Mutating a helical minibinder against an Imm33-like protein

The target is an Imm33-like domain-containing protein from Pseudomonadota. Its binding site spans several strands, their adjoining loops and short helices.

Target sequence: MRVRKEQSVCEWQGVTPDRPQSGSKVGIALGTLGLQPINGLRVKPENGTNGWYLWCGMEWSEADDFFSPLHVGHITDYLPEVVGYLDLPPGYRFYIDGNNFEDVWLDSELICT

Starting minibinder, 67 residues in three helices: QSPAAALAILFRLLAQLLMARRNGASRERIREIERRIEEYWAAADRTTDEMVDEYVERELRRRGERR

Co-folded model of the target and the binder:
């Protein structure tokens, strides 16, 4: 008997994993590290990116330096909590807080253009 | 501007493009953002892992993120 928490997030969500290419970069809001909740969203990969944007706290900022590039393989050094979510395909979002809350959902507007 | 700093600007422009599309911005606004993205494209190709790491460490120091 297998417990559900040993499933990957993609197995749990019933989606085909879309693993970011090794060496690809995410946008990460370094100035927000340490805040809660932790957010991610994935857009369609463009221009050599894997499409991920990661930030902490309540609000995405339009500041010129809000997001910094970070190699996907180095995320565990700064925000290890998100590593298990990175195989979610474009269109997916997640929200994790310090009260063991986890939400994962498809936001189809991220991939509609 | 260093290649890593230019790459950071590219990520900001990509985020602005996302928001412009979601908010129904005019086609002209979207093309303007796309044009600016093209300016920074070569930076993505020239940026090494080490340059990104140095940029990240400097950004963390500048923002005072150490506890």
């Amino acid at each position: 008997m297998r417990v559900r928490k040993e499933q990957s997030v993609c197995e749990w969500q019933g989606v085909t994993p879309d693993r970011p290419q090794s060496g690809s970069k995410v946008g990460i809001a370094l100035g927000t590290l340490g805040l809660q909740p932790i957010n991610g969203l994935r857009v369609k990969p463009e221009n050599g990116t894997n499409g991920w944007y990661l930030w902490c706290g309540m609000e995405w900022s339009e500041a010129d330096d809000f997001f910094s590039p970070l190699h996907v393989g180095h995320i565990t050094d700064y925000l290890p909590e998100v590593v298990g979510y990175l195989d979610l395909p474009p269109g997916y979002r997640f929200y994790i807080d310090g009260n063991n809350f986890e939400d994962v959902w498809l936001d189809s507007e991220l991939i509609c253009t | 501007q260093s290649p890593a700093a230019a790459l950071a600007i590219l990520f900001r422009l990509l985020a602005q493009l996302l928001m412009a599309r979601r908010n129904g911005a005019s086609r002209e606004r979207i093309r303007e953002i796309e044009r600016r993205i093209e300016e920074y494209w070569a930076a993505a190709d020239r940026t090494t892992d080490e340059m990104v790491d140095e940029y990240v460490e400097r950004e963390l120091r500048r923002r005072g993120e150490r506890r």

The target's strands present Tyr53, Pro69 and His71, while a long loop supplies Trp60, Phe67 and the acidic Glu62, Asp64 and Asp65. Binder helix 1 lies across the aromatic residues, and helix 3 runs past target Pro69 toward Leu30 and Tyr78. All structures and effects on binding described here are computed predictions, not laboratory measurements. Each mutant is compared with the reference, the best design so far, which is initially the starting sequence.

V52E, in helix 3, is predicted to bind more weakly. Binder Val52 rests against target Pro69, whereas the glutamate mutant cannot be placed reliably on the target. A charge is probably a poor partner for the nonpolar proline ring, though there are no dependable new contacts to confirm this.

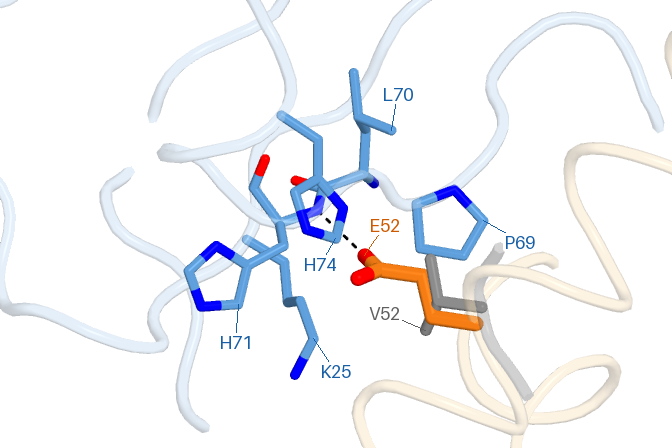
V52E near target Lys25, Pro69 and His71, with the old side chain gray, the new one orange and target residues blue. Throughout, dashed lines are the polar contacts of just the one model drawn; the text follows the consensus of the predictions, so the two can differ.

E59K, also in helix 3, ranks about the same as the reference. Binder Glu59 sits close to the like charge of target Asp65, and lysine replaces that apparent repulsion with a hydrogen bond to the Asp65 backbone. The chemistry looks better but brings no clear gain, so glutamate stays.

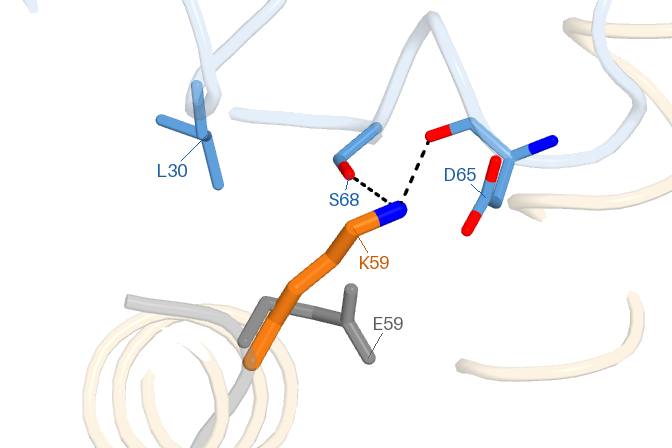
E59K beside target Leu30, Asp65 and Ser68.

With V56I, predicted binding is essentially unchanged. Valine at this helix 3 position touches target Leu30, and the longer isoleucine also reaches Leu70. The extra nonpolar contact seems to be worth little, and the mutation is not kept.

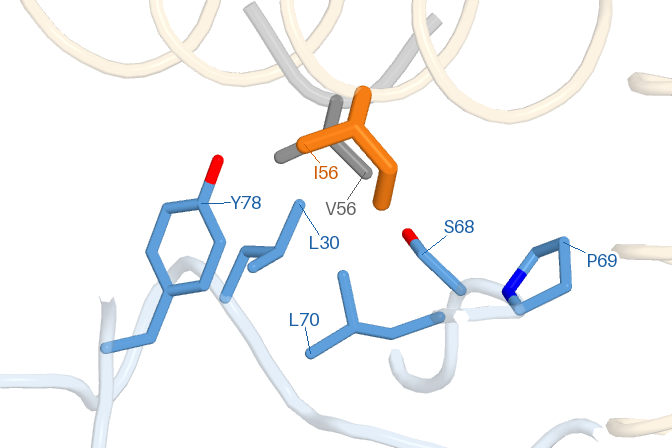
V56I among target Leu30, Pro69, Leu70 and Tyr78.

R62A is predicted to be tolerated, without displacing the reference. Neither arginine nor alanine holds a lasting target contact from this spot late in helix 3, which fits the neutral result.

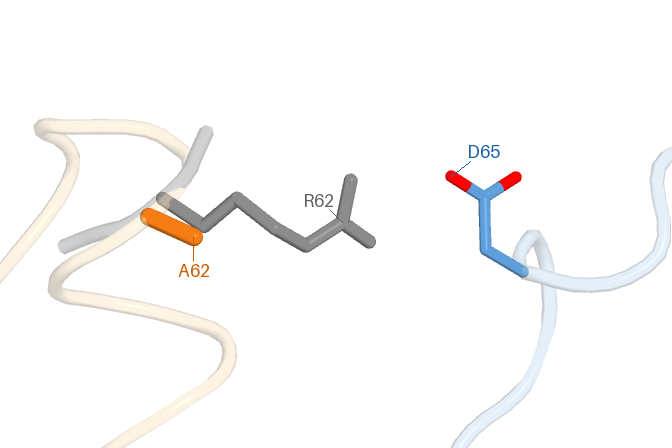
R62A shown with target Asp65.

The predicted effect of L60W is neutral. In helix 3, binder Leu60 lies against target Leu30 and Tyr78. Tryptophan keeps Tyr78 but trades Leu30 for Leu33, and binder Val56 loses its own contact with Leu30. The large ring appears to rearrange the packing without improving it, so leucine remains.

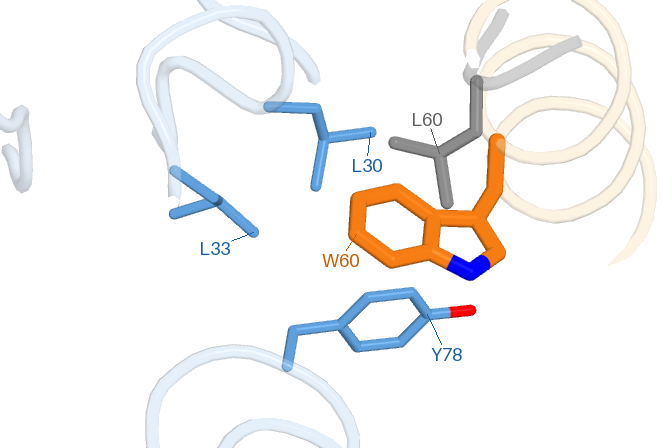
L60W next to target Leu30, Leu33 and Tyr78.

F11Q, in helix 1, is predicted to be severely damaging. Binder Phe11 nestles among target Lys25, Val26, Gly27, Thr49, Tyr53 and Pro69; with glutamine, no trustworthy bound arrangement emerges. A flexible polar amide probably cannot cover this largely strand-built surface as a broad hydrophobic ring does. Phenylalanine stays.

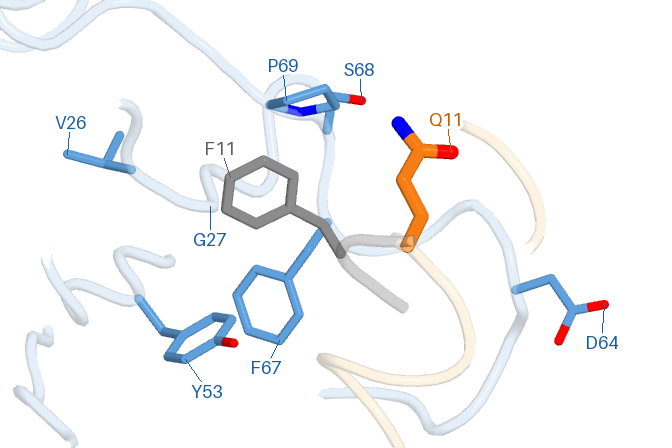
F11Q with target Val26, Gly27, Tyr53, Phe67 and Pro69.

L18A, further along helix 1, is predicted to bind more tightly. Binder Leu18 touches target Val43, Trp60 and Leu110, while alanine retains only Val43. Lost contacts do not themselves explain a gain, but leucine may crowd this spot, with alanine letting the helix settle more comfortably. This mutant becomes the reference.

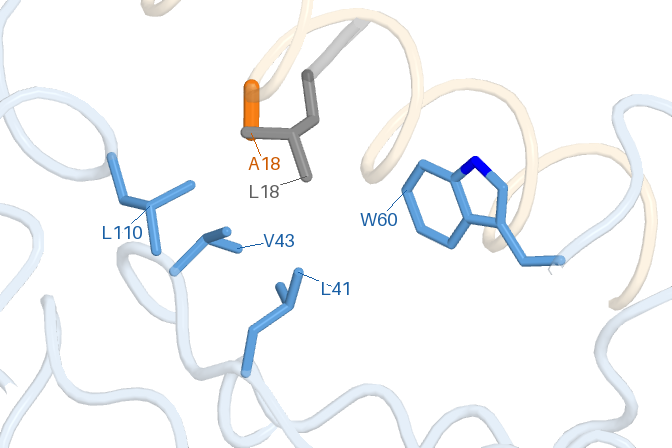
L18A facing target Leu41, Val43, Trp60 and Leu110.

F11H, made on the L18A background, ranks far lower and is dropped. Binder Phe11 here meets target Lys25, Val26, Gly27, Tyr53 and Pro69, but the histidine mutant's placement is uncertain. Histidine is aromatic, yet smaller and more polar. Together with the glutamine result, this suggests that the site needs phenylalanine's size and nonpolar character.

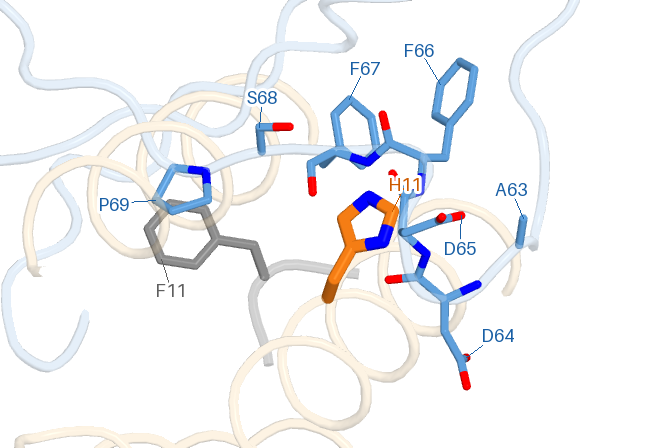
F11H superimposed on the reference pose, with target residues Ala63 through Pro69.

Predicted binding is weaker with V52M. In the current reference, binder Val52 contacts target Lys25, Pro69 and His71. Methionine keeps these and adds Leu70, but neighboring binder Asp53 loses its hydrogen bond to target His71. Since glutamate also fares poorly here, a long, flexible side chain may disturb a close fit. Valine is retained.

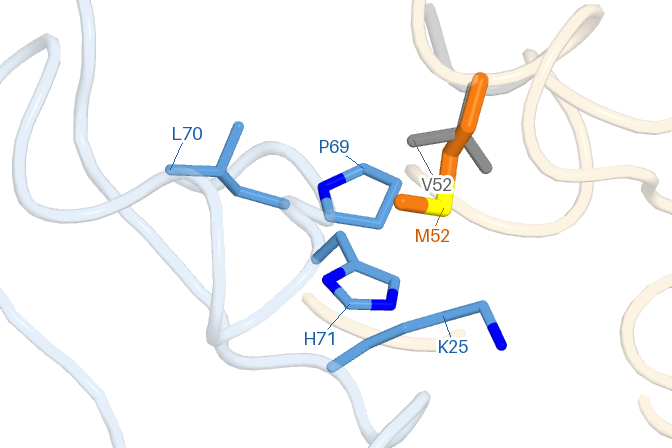
V52M against target Lys25, Pro69, Leu70 and His71.

E65L, in the loop after helix 3, has a positive predicted effect. Binder Glu65 has no stable partner on the target, whereas leucine grazes target Leu30 and Gly31. Binder Arg66 also gains a hydrogen bond to target Tyr78, although binder Val56 loses contact with target Leu30. The benefit could come from the light hydrophobic contact, a repositioned tail, or both. The reference now carries L18A/E65L.

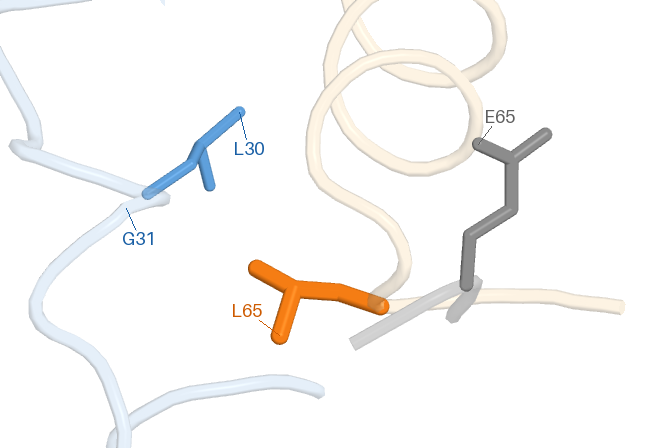
E65L near target Leu30 and Gly31, with the earlier binder superimposed on the mutant's pose.

A15I is predicted to be advantageous. Alanine at this helix 1 position touches target Tyr53 and Trp60, and isoleucine extends to Leu41 and Phe67 as well, plausibly filling a hydrophobic hollow that a methyl group leaves partly empty. Elsewhere, binder Leu14 gains contact with target Glu46, and binder Arg12 loses its packing against target Ala63 and Asp64. The reference becomes A15I/L18A/E65L.

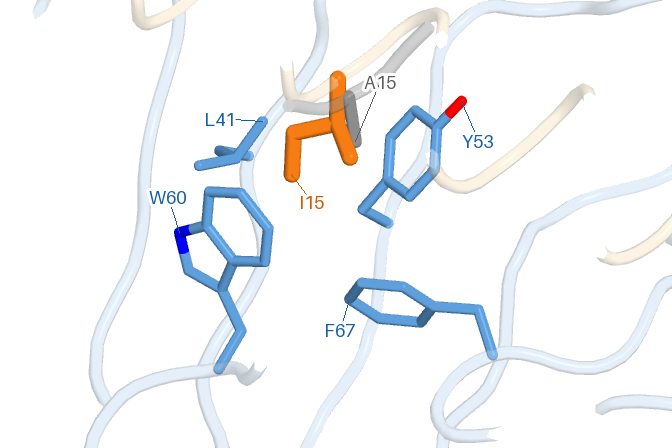
A15I among target Leu41, Tyr53, Trp60 and Phe67.

R12W, in helix 1, ranks level with the reference and is not carried forward. Binder Arg12 lies against target Glu62, hydrogen-bonds to its backbone and forms a salt bridge with Asp64. Tryptophan keeps the hydrogen bond and leans on target Ala63 and Asp64, without the charge pair. Binder Arg21 picks up target Cys112 and Thr113, while binder Ile15, Gln16 and Val52 lose target Leu41, Glu62 and Pro69, respectively. The gains and losses may cancel.

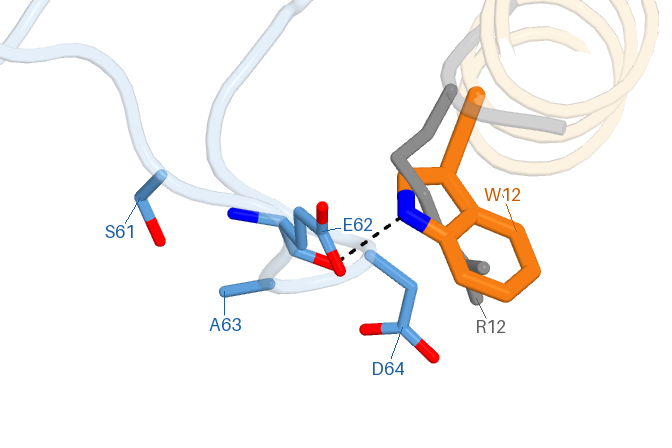
R12W alongside target Ser61, Glu62, Ala63 and Asp64.

V52I is predicted to be tolerated, with no advantage over valine, which stays. Both residues contact target Lys25, Pro69 and His71. Unlike glutamate and methionine, both also branch at the beta carbon, so this position appears to prefer a compact, branched hydrophobic shape.

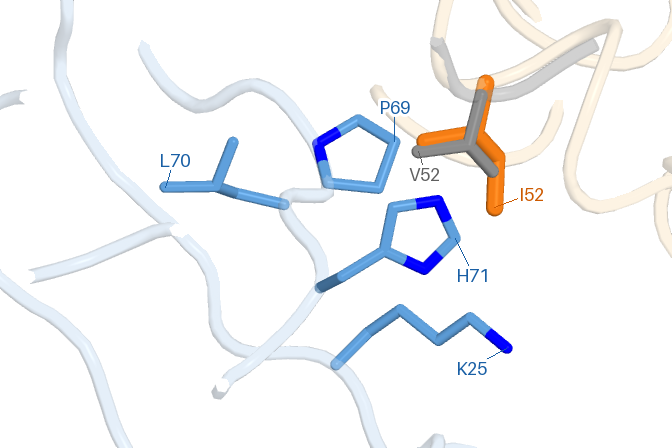
V52I against target Lys25, Pro69, Leu70 and His71.

I9N leaves predicted binding much as it is, and the reference stands. Binder Ile9, in helix 1, rests on target Asp64, which asparagine only brushes. Binder Arg12 shifts its packing from target Glu62 to Asp64 and loses its hydrogen bond to the Glu62 backbone, while binder Met19 gains target Leu110. A hydrophobic side chain seems dispensable at position 9, beside the acidic loop.

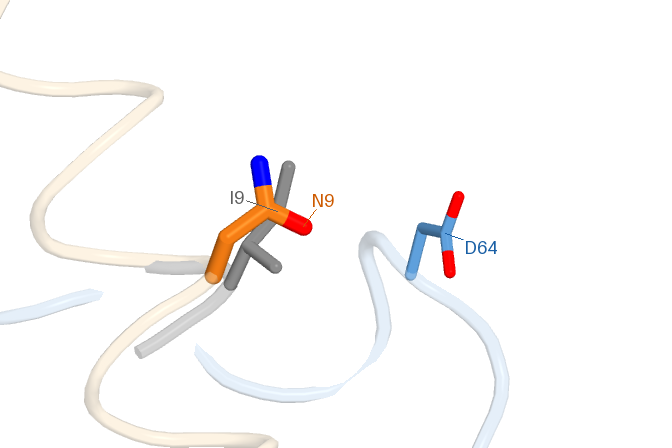
I9N beside target Asp64.

R63H has no appreciable predicted effect and is set aside. At the end of helix 3, both side chains touch target Gly31, but histidine lacks arginine's hydrogen bond to the target Asp65 backbone. Binder Leu65 gains target Leu33, and binder Leu14 loses target Glu46. The hydrogen bond is apparently either minor or compensated.

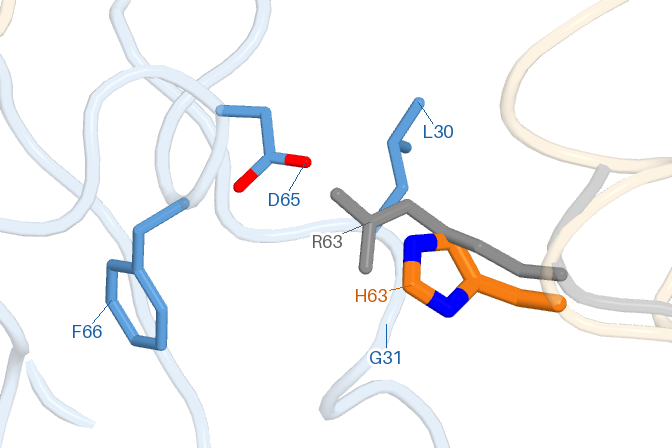
R63H near target Leu30, Gly31, Asp65 and Phe66.

A8I, in helix 1, is predicted to bind far more weakly. Binder Ala8 sits just within reach of target Asp64, Phe67, Ser68 and Pro69, whereas isoleucine engages only Pro69. Binder Leu7 gains target Lys25, but binder Ile9, Ile15 and Gln16 lose target Asp64, Leu41 and Glu62, respectively. The bulkier residue probably wedges the helix away from the surface, so light contacts need not mean spare room. Alanine stays.

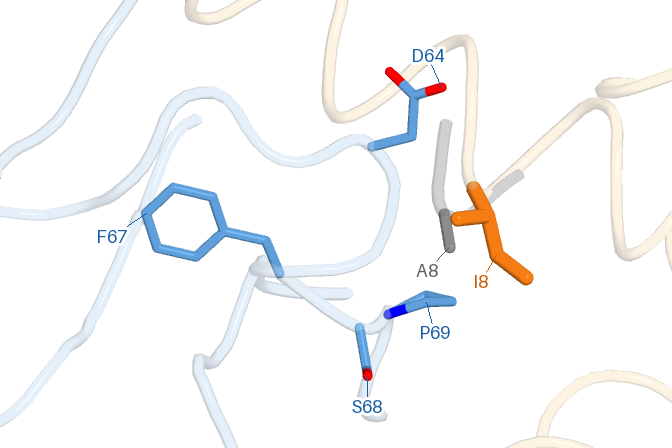
A8I facing target Asp64, Phe67, Ser68 and Pro69.

R29F, in helix 2, ranks about the same and is not adopted. Binder Arg29 only skims target Glu62, and phenylalanine finds no persistent contact, suggesting that this position is peripheral.

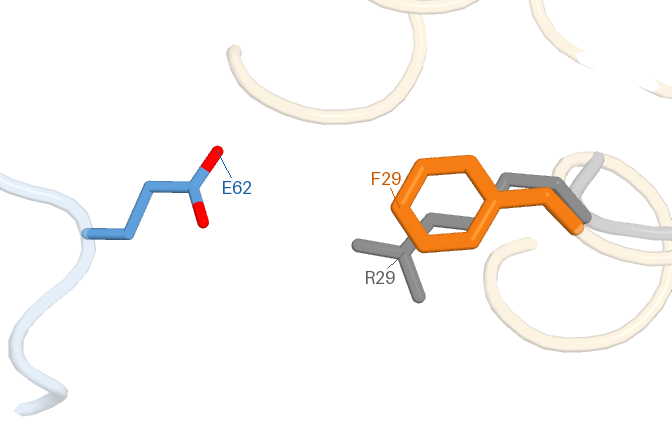
R29F shown with target Glu62.

The best design overall is A15I/L18A/E65L, which ranks far higher than the start and has a confidently predicted interface.

Final sequence: QSPAAALAILFRLLIQLAMARRNGASRERIREIERRIEEYWAAADRTTDEMVDEYVERELRRRGLRR

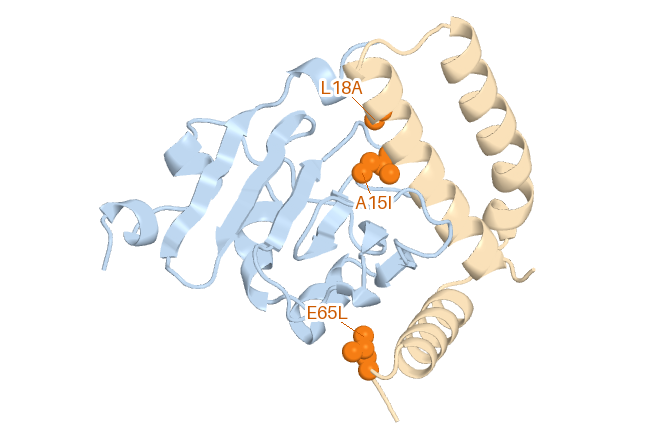
The whole final complex, with the target pale blue, the binder pale orange and the side chains changed by A15I/L18A/E65L as orange spheres.

For this target, the predictions favor a helix 1 whose side chains match the available space. Binder Phe11 supplies a large nonpolar ring against the target's strands, and Ile15 supplies branched hydrophobic bulk among target Leu41, Tyr53, Trp60 and Phe67. On either side, binder positions 8 and 18 do better with alanine than with the larger residues compared. Helix 3 favors valine or isoleucine at position 52, against target Lys25, Pro69 and His71. In the binder's tail, leucine is preferred to glutamate at position 65, near target Leu30 and Gly31.

The predictions argue against polar replacements for binder Phe11, added bulk at position 8, and long or acidic side chains at position 52. The substitutions at binder positions 9, 12, 29, 56, 59, 60, 62 and 63 make little difference, even when they add a contact or remove a charge repulsion. Predicted binding appears to depend most on a close nonpolar fit, with small residues where helix 1 needs room to sit against the target.